The target is bacterial thioredoxin: MEKISLADLDQKLLSSTFVILDFSSPGCAPCQKIAQGLPALLAELHPAAITAYEVDITREALIASRFFVLGVPTLILFKEGLEIGRFNSLPKTDTIKRLLS

The starting antibody Fv, numbered sequentially along each chain, is: VH: QVQLQESGPGLVKPSETLSLTCTVSGGSISGSVWSWIRQPPGKGLEWIGYINYLGRTKYNPSLKSRVTISVDTSKKQFSLKLSSVTAADTAVYYCARVDSLLFSPGLDIWGQGTMVTVSS VL: QSALTQPASVSGSPGQSITISCTGTSSDVGDYNYVSWYQQHPGKAPKFMIYDDSKRASGVSNRFSGSKSGNTASLTISGLQAEDEADYYCSSDTSTTPFAFGGGTKLTVL

Predicted starting complex, target first:
Amino acid sequence: MEKISLADLDQKLLSSTFVILDFSSPGCAPCQKIAQGLPALLAELHPAAITAYEVDITREALIASRFFVLGVPTLILFKEGLEIGRFNSLPKTDTIKRLLS
Amino acid sequence: QVQLQESGPGLVKPSETLSLTCTVSGGSISGSVWSWIRQPPGKGLEWIGYINYLGRTKYNPSLKSRVTISVDTSKKQFSLKLSSVTAADTAVYYCARVDSLLFSPGLDIWGQGTMVTVSS
Amino acid sequence: QSALTQPASVSGSPGQSITISCTGTSSDVGDYNYVSWYQQHPGKAPKFMIYDDSKRASGVSNRFSGSKSGNTASLTISGLQAEDEADYYCSSDTSTTPFAFGGGTKLTVL
Repeated sequence: MEKISLADLDQKLLSSTFVILDFSSPGCAPCQKIAQGLPALLAELHPAAITAYEVDITREALIASRFFVLGVPTLILFKEGLEIGRFNSLPKTDTIKRLLS
Repeated sequence: QVQLQESGPGLVKPSETLSLTCTVSGGSISGSVWSWIRQPPGKGLEWIGYINYLGRTKYNPSLKSRVTISVDTSKKQFSLKLSSVTAADTAVYYCARVDSLLFSPGLDIWGQGTMVTVSS
Repeated sequence: QSALTQPASVSGSPGQSITISCTGTSSDVGDYNYVSWYQQHPGKAPKFMIYDDSKRASGVSNRFSGSKSGNTASLTISGLQAEDEADYYCSSDTSTTPFAFGGGTKLTVL
């Protein structure tokens, strides 16, 4: 999963209609489980084009602060650069489908 | 070491605006989230709101209509304004830092607090 | 009322262990919604004690431990000392507010 920096943030949030930011830190076991499960979740959503990026909060504190990410794991779903959902665990496919509609 | 210090008037008249400043020393204000909390005498803690380095805010829904938090990163300060105060707003007011490296939010550094009394 | 429920008071004798509970819904105190604990002595600011349910903040004695079972987080103080007499608050993010404190528990050391 591509990692993103503050310099790229605004461009990447508009890189597709839907974007997921996966906020994580090194050594976070729950974060690793989300990263392992996220590709399968995205495949289940597959008429929707969703691009996912990883944000390492130990390197990108300004990105974390911008979105009020106060803990990891955190997944944020954006539509056209605007936050439409936020999760502290890997959501079920139906939950995401309802937000995409 | 990061340290926080509240400042502002200790006495405010009813219907006026309570105004406090938190000064951050020993570190940067950027990259963190900053919070205001209050505690009426003999009562529990109540979260007021928080602000990031871009000036974006989130507020306790119970106070949202009367509260404004702002930040001045060059002065290493963030502030609280609470409008239309009543005796119910009498409390110790704290500023605090939110530690973003946790799995859930935690207020890891607190100011010493300042008592604000609302009285005519 | 707070979304996080704590007993109003607990007491114990020096040398004993006591536990303070913090109960909420599964969305407020559940598998992925972690709890922090604060200690507050009279007239002082709260002190950050426990985070992520069970991790001790820097400089906190190993007599303090946190745990969680179901929708209840617990702060346990072993080897109780007179200086442990204080108010204790839990906190988490909840469905209704980004920070919620429990109502607080007064610990008395008899």

Every structure and outcome here is a computer prediction of the interface, not an experimental measurement.

The first round makes heavy-chain Ser100Ile in CDR-H3, and the result is a better predicted binder. Serine only grazes the target, whereas isoleucine rests against its Ala64 and Leu70, suggesting that this spot suits a larger nonpolar group. Although light-chain Tyr32 slips away from target Asn88 and Ser89, the variant becomes the incumbent, the design to beat.

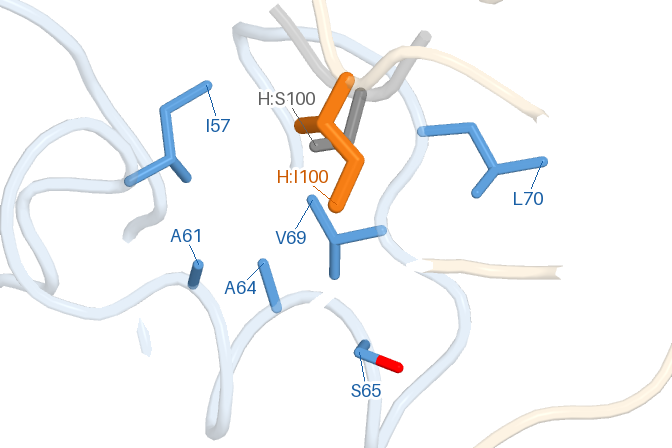
Heavy-chain Ser100Ile near target Ala64 and Leu70, with the old side chain gray, the new one orange and target residues blue. The close-ups each come from a single predicted structure, whose polar contacts are dashed; some don't hold up in repeat predictions, and the text doesn't count them.

Heavy-chain Asn52Phe and Ser104Arg together rank far worse, and no reliable binding arrangement emerges. Asn52, in CDR-H2, hydrogen-bonds to the backbone of target Ser65 and Arg66, which a phenyl ring cannot do. Arg104 adds a long, charged side chain to CDR-H3 near target Leu70. Either could be responsible.

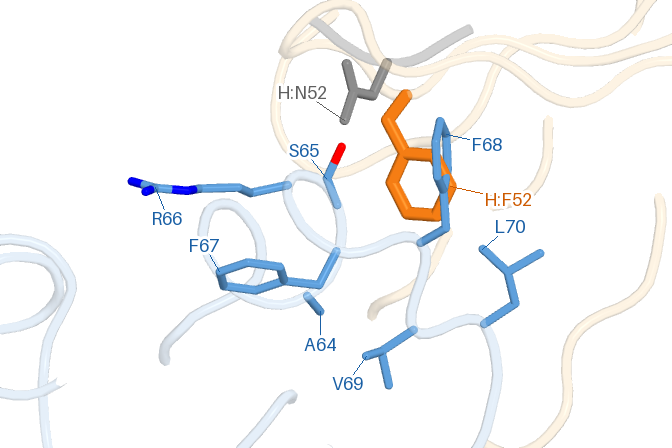
Heavy-chain Asn52Phe, overlaid on the earlier design's pose, beside target Ser65, Arg66 and Phe68.

Next come heavy-chain Ile51Thr, Val98Ala and Leu101Gly, which leave the ranking about level. Positions 51 and 101 only skim the target before and after, and Ala98 still reaches target Leu70. Heavy-chain Val33 and Tyr50 lose some contact while light-chain Phe99 gains some. The replaced side chains seem dispensable, but the incumbent stays.

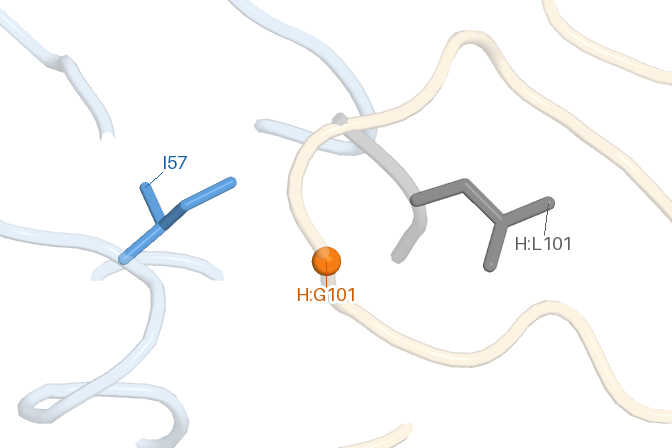
Heavy-chain Leu101Gly beside target Ile57.

Combining heavy-chain Gly31Asp, Ile51Arg and Asp99Gly gives a far poorer predicted binder, whose placement is uncertain. The original residues, one in each heavy-chain CDR, make only marginal contact, so lost contacts do not explain the result. Changes in charge or glycine content may disturb the loops themselves.

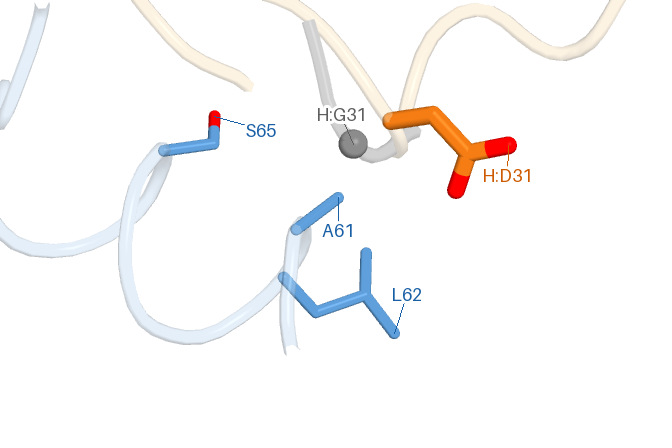
Heavy-chain Gly31Asp, superimposed on the earlier design's pose, near target Ala61, Leu62 and Ser65.

Heavy-chain Asn52Tyr, made alone, ranks far worse and yields no dependable complex. Tyrosine can hydrogen-bond, but its hydroxyl lies at the far end of a ring. It probably cannot replace the short amide that meets the target backbone at Ser65 and Arg66.

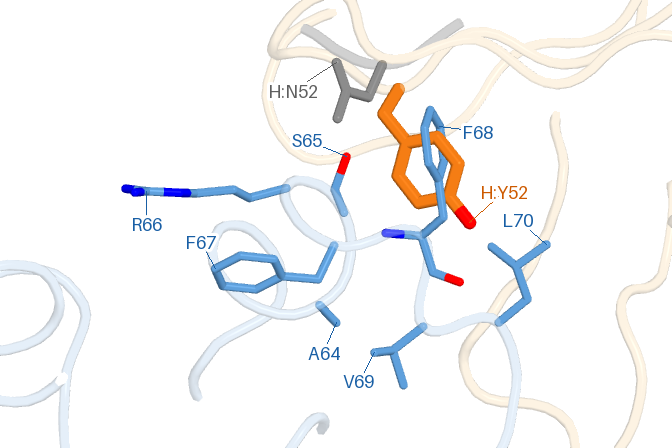
Heavy-chain Asn52Tyr, placed on the earlier design's pose, beside target Ser65, Arg66 and Phe68.

With heavy-chain Gly31Lys and Phe103Ala, the design is a far poorer predicted binder and cannot be positioned with confidence. Alanine removes the CDR-H3 ring that lies against target Cys28 and Val72, while lysine adds bulk and charge to CDR-H1 near the target's Ala61–Ser65 helix. Their effects cannot be separated.

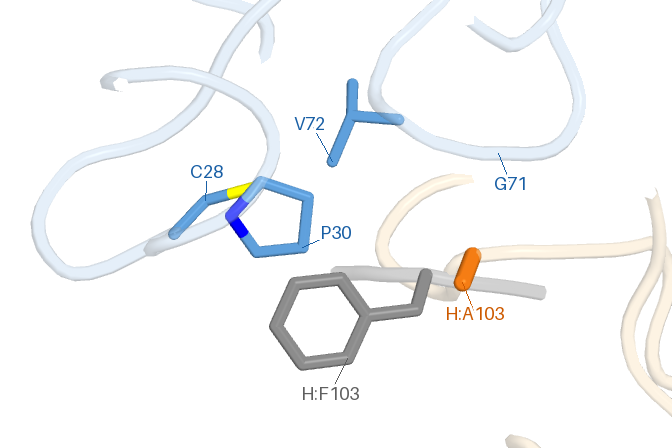
Heavy-chain Phe103Ala near target Cys28 and Val72.

The single substitution heavy-chain Asn52Trp ranks far worse, again without a trustworthy arrangement. All the aromatic replacements tried here have fared alike, two of them unaccompanied. The likely reason is that this site needs a compact polar group that can bond to the target backbone while fitting beside its Phe68.

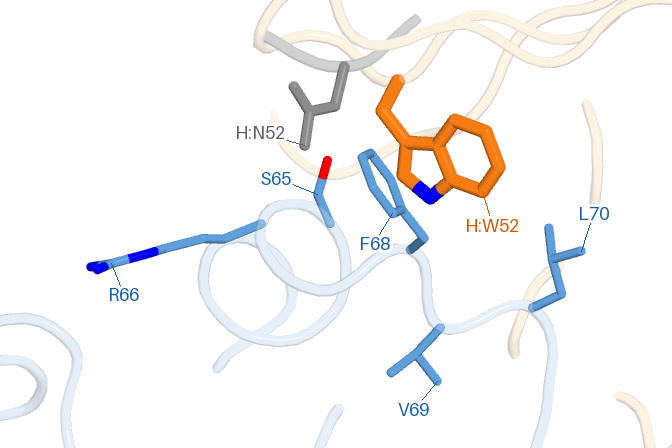
Heavy-chain Asn52Trp beside target Ser65, Arg66 and Phe68.

Heavy-chain Leu54Asp and Ile100Thr, with light-chain Ala57Pro, make a far poorer predicted binder that finds no clear seat on the target. Both heavy-chain substitutions put polar groups where nonpolar ones touch the target, Leu54 at Arg66 and Ile100 at Ala64 and Leu70. Light-chain Ala57, in CDR-L2, has no consistent contact, though proline could alter its loop. The blame cannot be apportioned.

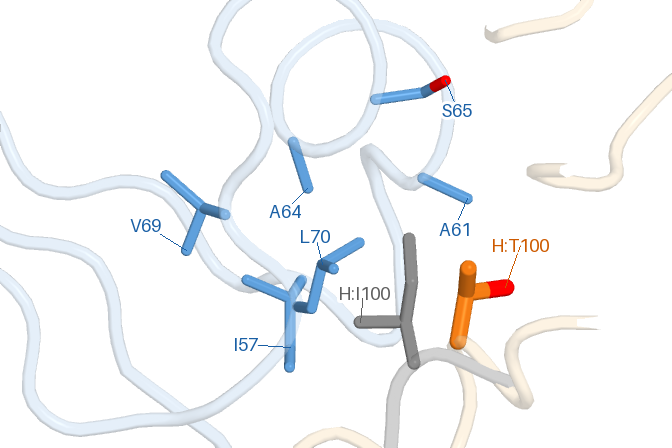
Heavy-chain Ile100Thr near target Ala64 and Leu70.

The following round joins heavy-chain Ser104Gly and Pro105Ala with light-chain Asn33His, and it ranks far better. Proline has no backbone NH to donate; Ala105 has one, and forms a backbone hydrogen bond with target Leu70 while still nestling against it. Heavy-chain Phe103 gains a backbone bond to target Val72 and a contact with Ser25. Gly104 remains in light contact, and light-chain His33 just brushes target Asn88. Backbone pairing with the target loop is a plausible explanation, though no substitution is isolated. All three enter the incumbent.

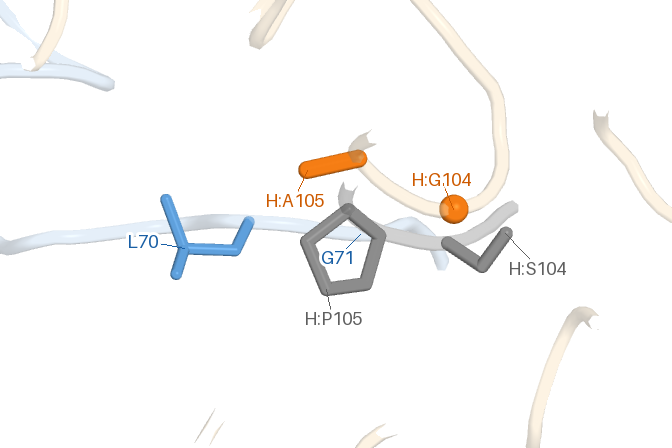
Heavy-chain Pro105Ala and Ser104Gly beside target Leu70 and Gly71.

Heavy-chain Arg56Lys and Gly104Tyr produce a better predicted binder. Lys56, in CDR-H2, gives up arginine's hydrogen bond to the backbone of target Arg66, but stays against Phe68 and keeps a positive charge near Arg66. Tyr104 covers target Leu70 and Gly71, which glycine hardly reaches, and light-chain Pro98 also comes to touch Leu70. The added nonpolar contact may account for the gain. Both substitutions are carried forward.

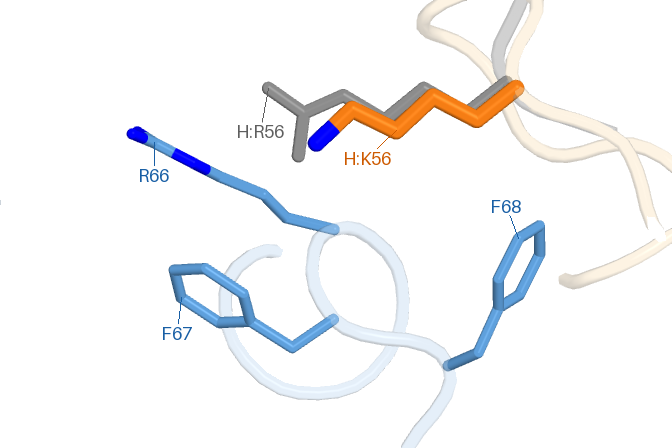
Heavy-chain Arg56Lys near target Arg66 and Phe68.

On its own, heavy-chain Leu54Asp ranks worse. An aspartate might be expected to pair with target Arg66, but it scarcely reaches that residue and no salt bridge appears. Leucine presumably does more by leaning on the arginine, whose side chain has a substantial hydrocarbon stretch.

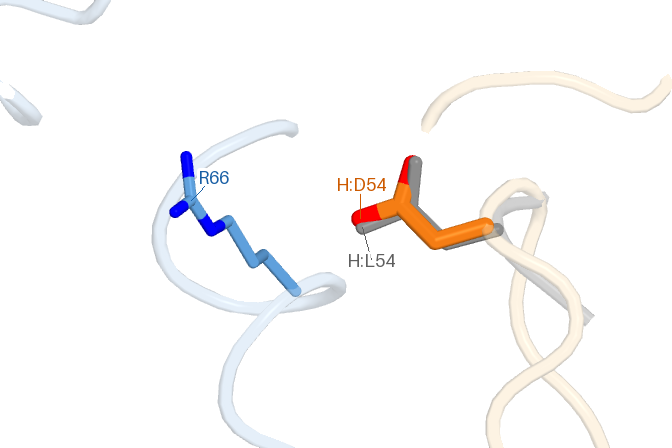
Heavy-chain Leu54Asp beside target Arg66.

Pairing heavy-chain Thr57Tyr with Ala105Met gives a far poorer predicted binder. Position 57, in CDR-H2, still only grazes target Phe68. Met105 keeps the backbone bond to target Leu70 and extends to Gly71, but heavy-chain Phe103 no longer lies against target Cys28 and Val72, and light-chain Tyr32 leaves Pro30. The larger methionine may displace its neighbors, although Tyr57 could also contribute.

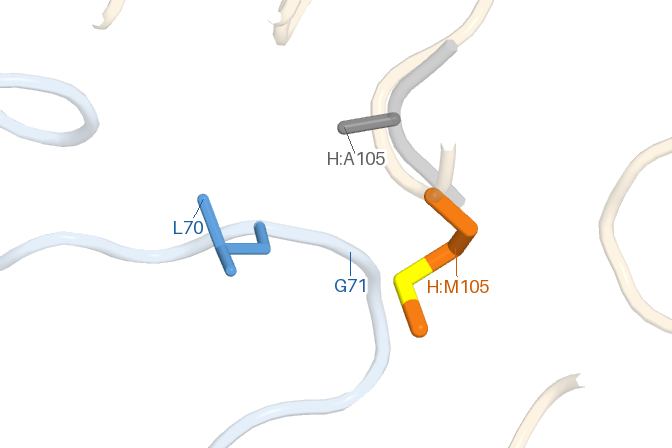
Heavy-chain Ala105Met beside target Leu70 and Gly71.

Light-chain Tyr32Pro, Tyr34Leu and Pro98Thr rank far worse as a set. In CDR-L1, Tyr32 loses its hold on target Pro30, and Tyr34 its faint contact with Pro30 and Val72. In CDR-L3, position 98 no longer meets Leu70. New contacts elsewhere, with target Thr58, Leu70 and Arg86, apparently do not compensate, suggesting that these light-chain residues matter collectively.

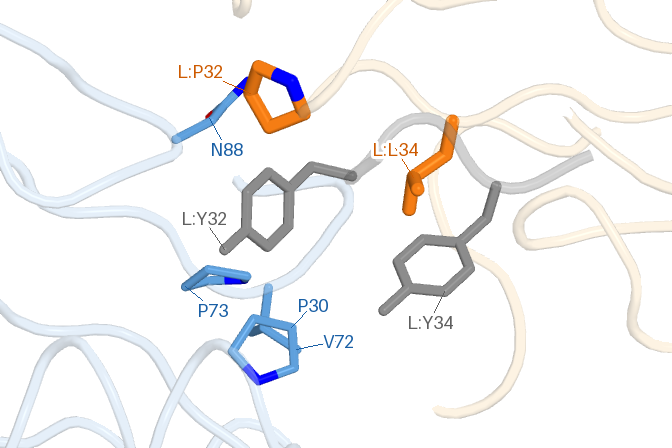
Light-chain Tyr32Pro and Tyr34Leu near target Pro30 and Val72.

Heavy-chain Ser30Arg and Phe103Leu, together with light-chain Tyr32Val, rank about the same as the incumbent, which is retained. Position 30, in CDR-H1, remains at the fringe near target Leu62. Leu103 keeps the Cys28 contact and the backbone bond to Val72, though its side chain covers less of the target. Light-chain Val32 loses target Pro30, so that contact seems not to be essential by itself.

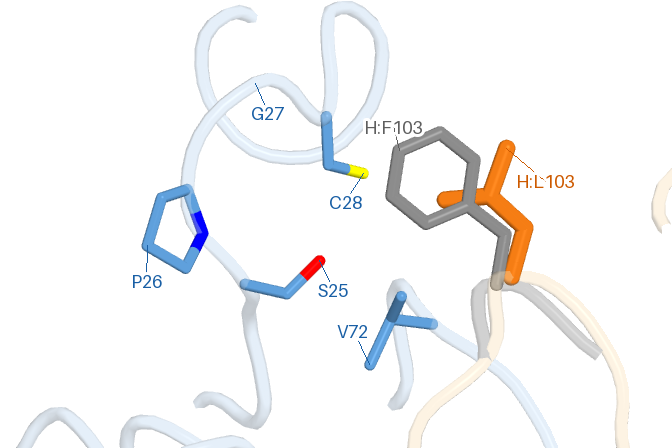
Heavy-chain Phe103Leu near target Ser25, Cys28 and Val72.

A round with heavy-chain Lys56Arg and light-chain Tyr32His brings no appreciable change in rank. Arg56 restores the hydrogen bond to the backbone of target Arg66, and histidine takes over tyrosine's contact with target Pro30. Both exchanges appear tolerated, and neither is adopted.

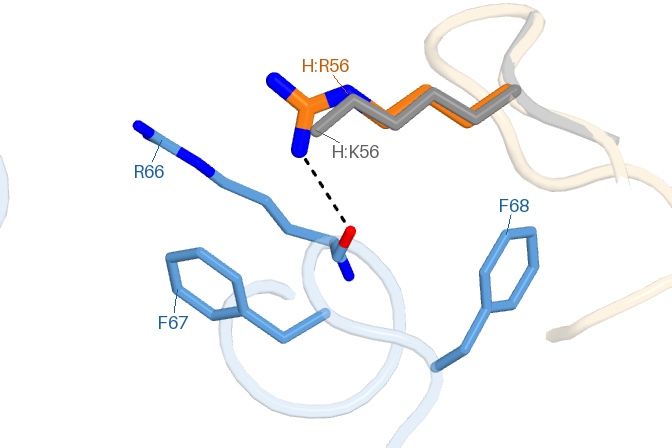
Heavy-chain Lys56Arg near target Arg66 and Phe68.

Heavy-chain Lys56Arg alone also ranks level with the incumbent, which stands. The bond to target Arg66 returns and heavy-chain Asn52 gains contact with target Ser65, without evident benefit. Since lysine and arginine are about equivalent here, the earlier gain from Arg56Lys with Gly104Tyr can reasonably be credited to the tyrosine.

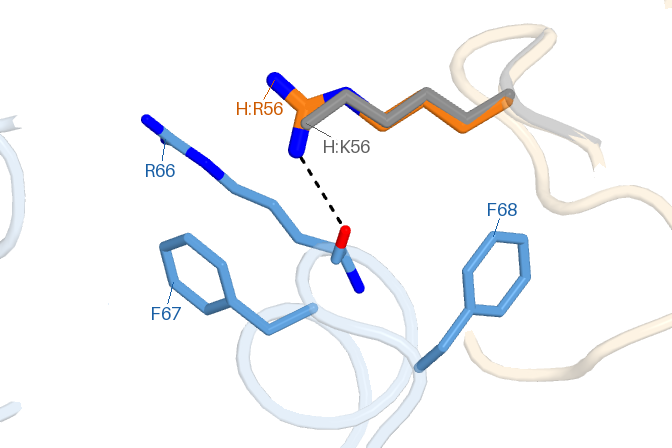
Heavy-chain Lys56Arg with target Arg66, Phe67 and Phe68.

The best design overall carries heavy-chain Arg56Lys, Ser100Ile, Ser104Tyr and Pro105Ala, plus light-chain Asn33His. It is a far better predicted binder than the starting Fv, and its interface is modelled with confidence.

Its sequence is: VH: QVQLQESGPGLVKPSETLSLTCTVSGGSISGSVWSWIRQPPGKGLEWIGYINYLGKTKYNPSLKSRVTISVDTSKKQFSLKLSSVTAADTAVYYCARVDILLFYAGLDIWGQGTMVTVSS VL: QSALTQPASVSGSPGQSITISCTGTSSDVGDYHYVSWYQQHPGKAPKFMIYDDSKRASGVSNRFSGSKSGNTASLTISGLQAEDEADYYCSSDTSTTPFAFGGGTKLTVL

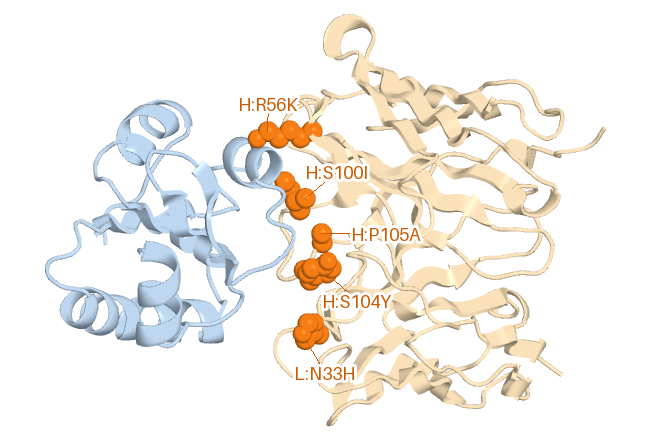
The final complex, with the target pale blue, the binder pale orange and side chains that differ from the start shown as orange spheres.

For this target, the predictions favor backbone hydrogen bonds surrounded by well-fitted nonpolar side chains. At the helix ending in target Arg66, they favor a compact amide at heavy-chain 52, leucine over aspartate at 54, and isoleucine over serine at 100, which finally rests against target Ala64 and Ser65. Heavy-chain Ser32 and Tyr53 add hydrogen bonds to this helix, while Val33, Tyr50 and either lysine or arginine at 56 surround target Phe68.

Along the target's Leu70–Val72 loop, they favor backbone pairing through heavy-chain 103 and 105, with phenylalanine or leucine at 103, tyrosine at 104 and a small residue with a free NH at 105. Light-chain Pro98 helps cover target Leu70, and light-chain 32 accepts some variation.

The clearest things to avoid are aromatic rings at heavy-chain 52 and aspartate at 54. Alanine at heavy-chain 103, methionine at 105 and removing several light-chain contacts at once are also suspect, though each was tried only within a combination of substitutions.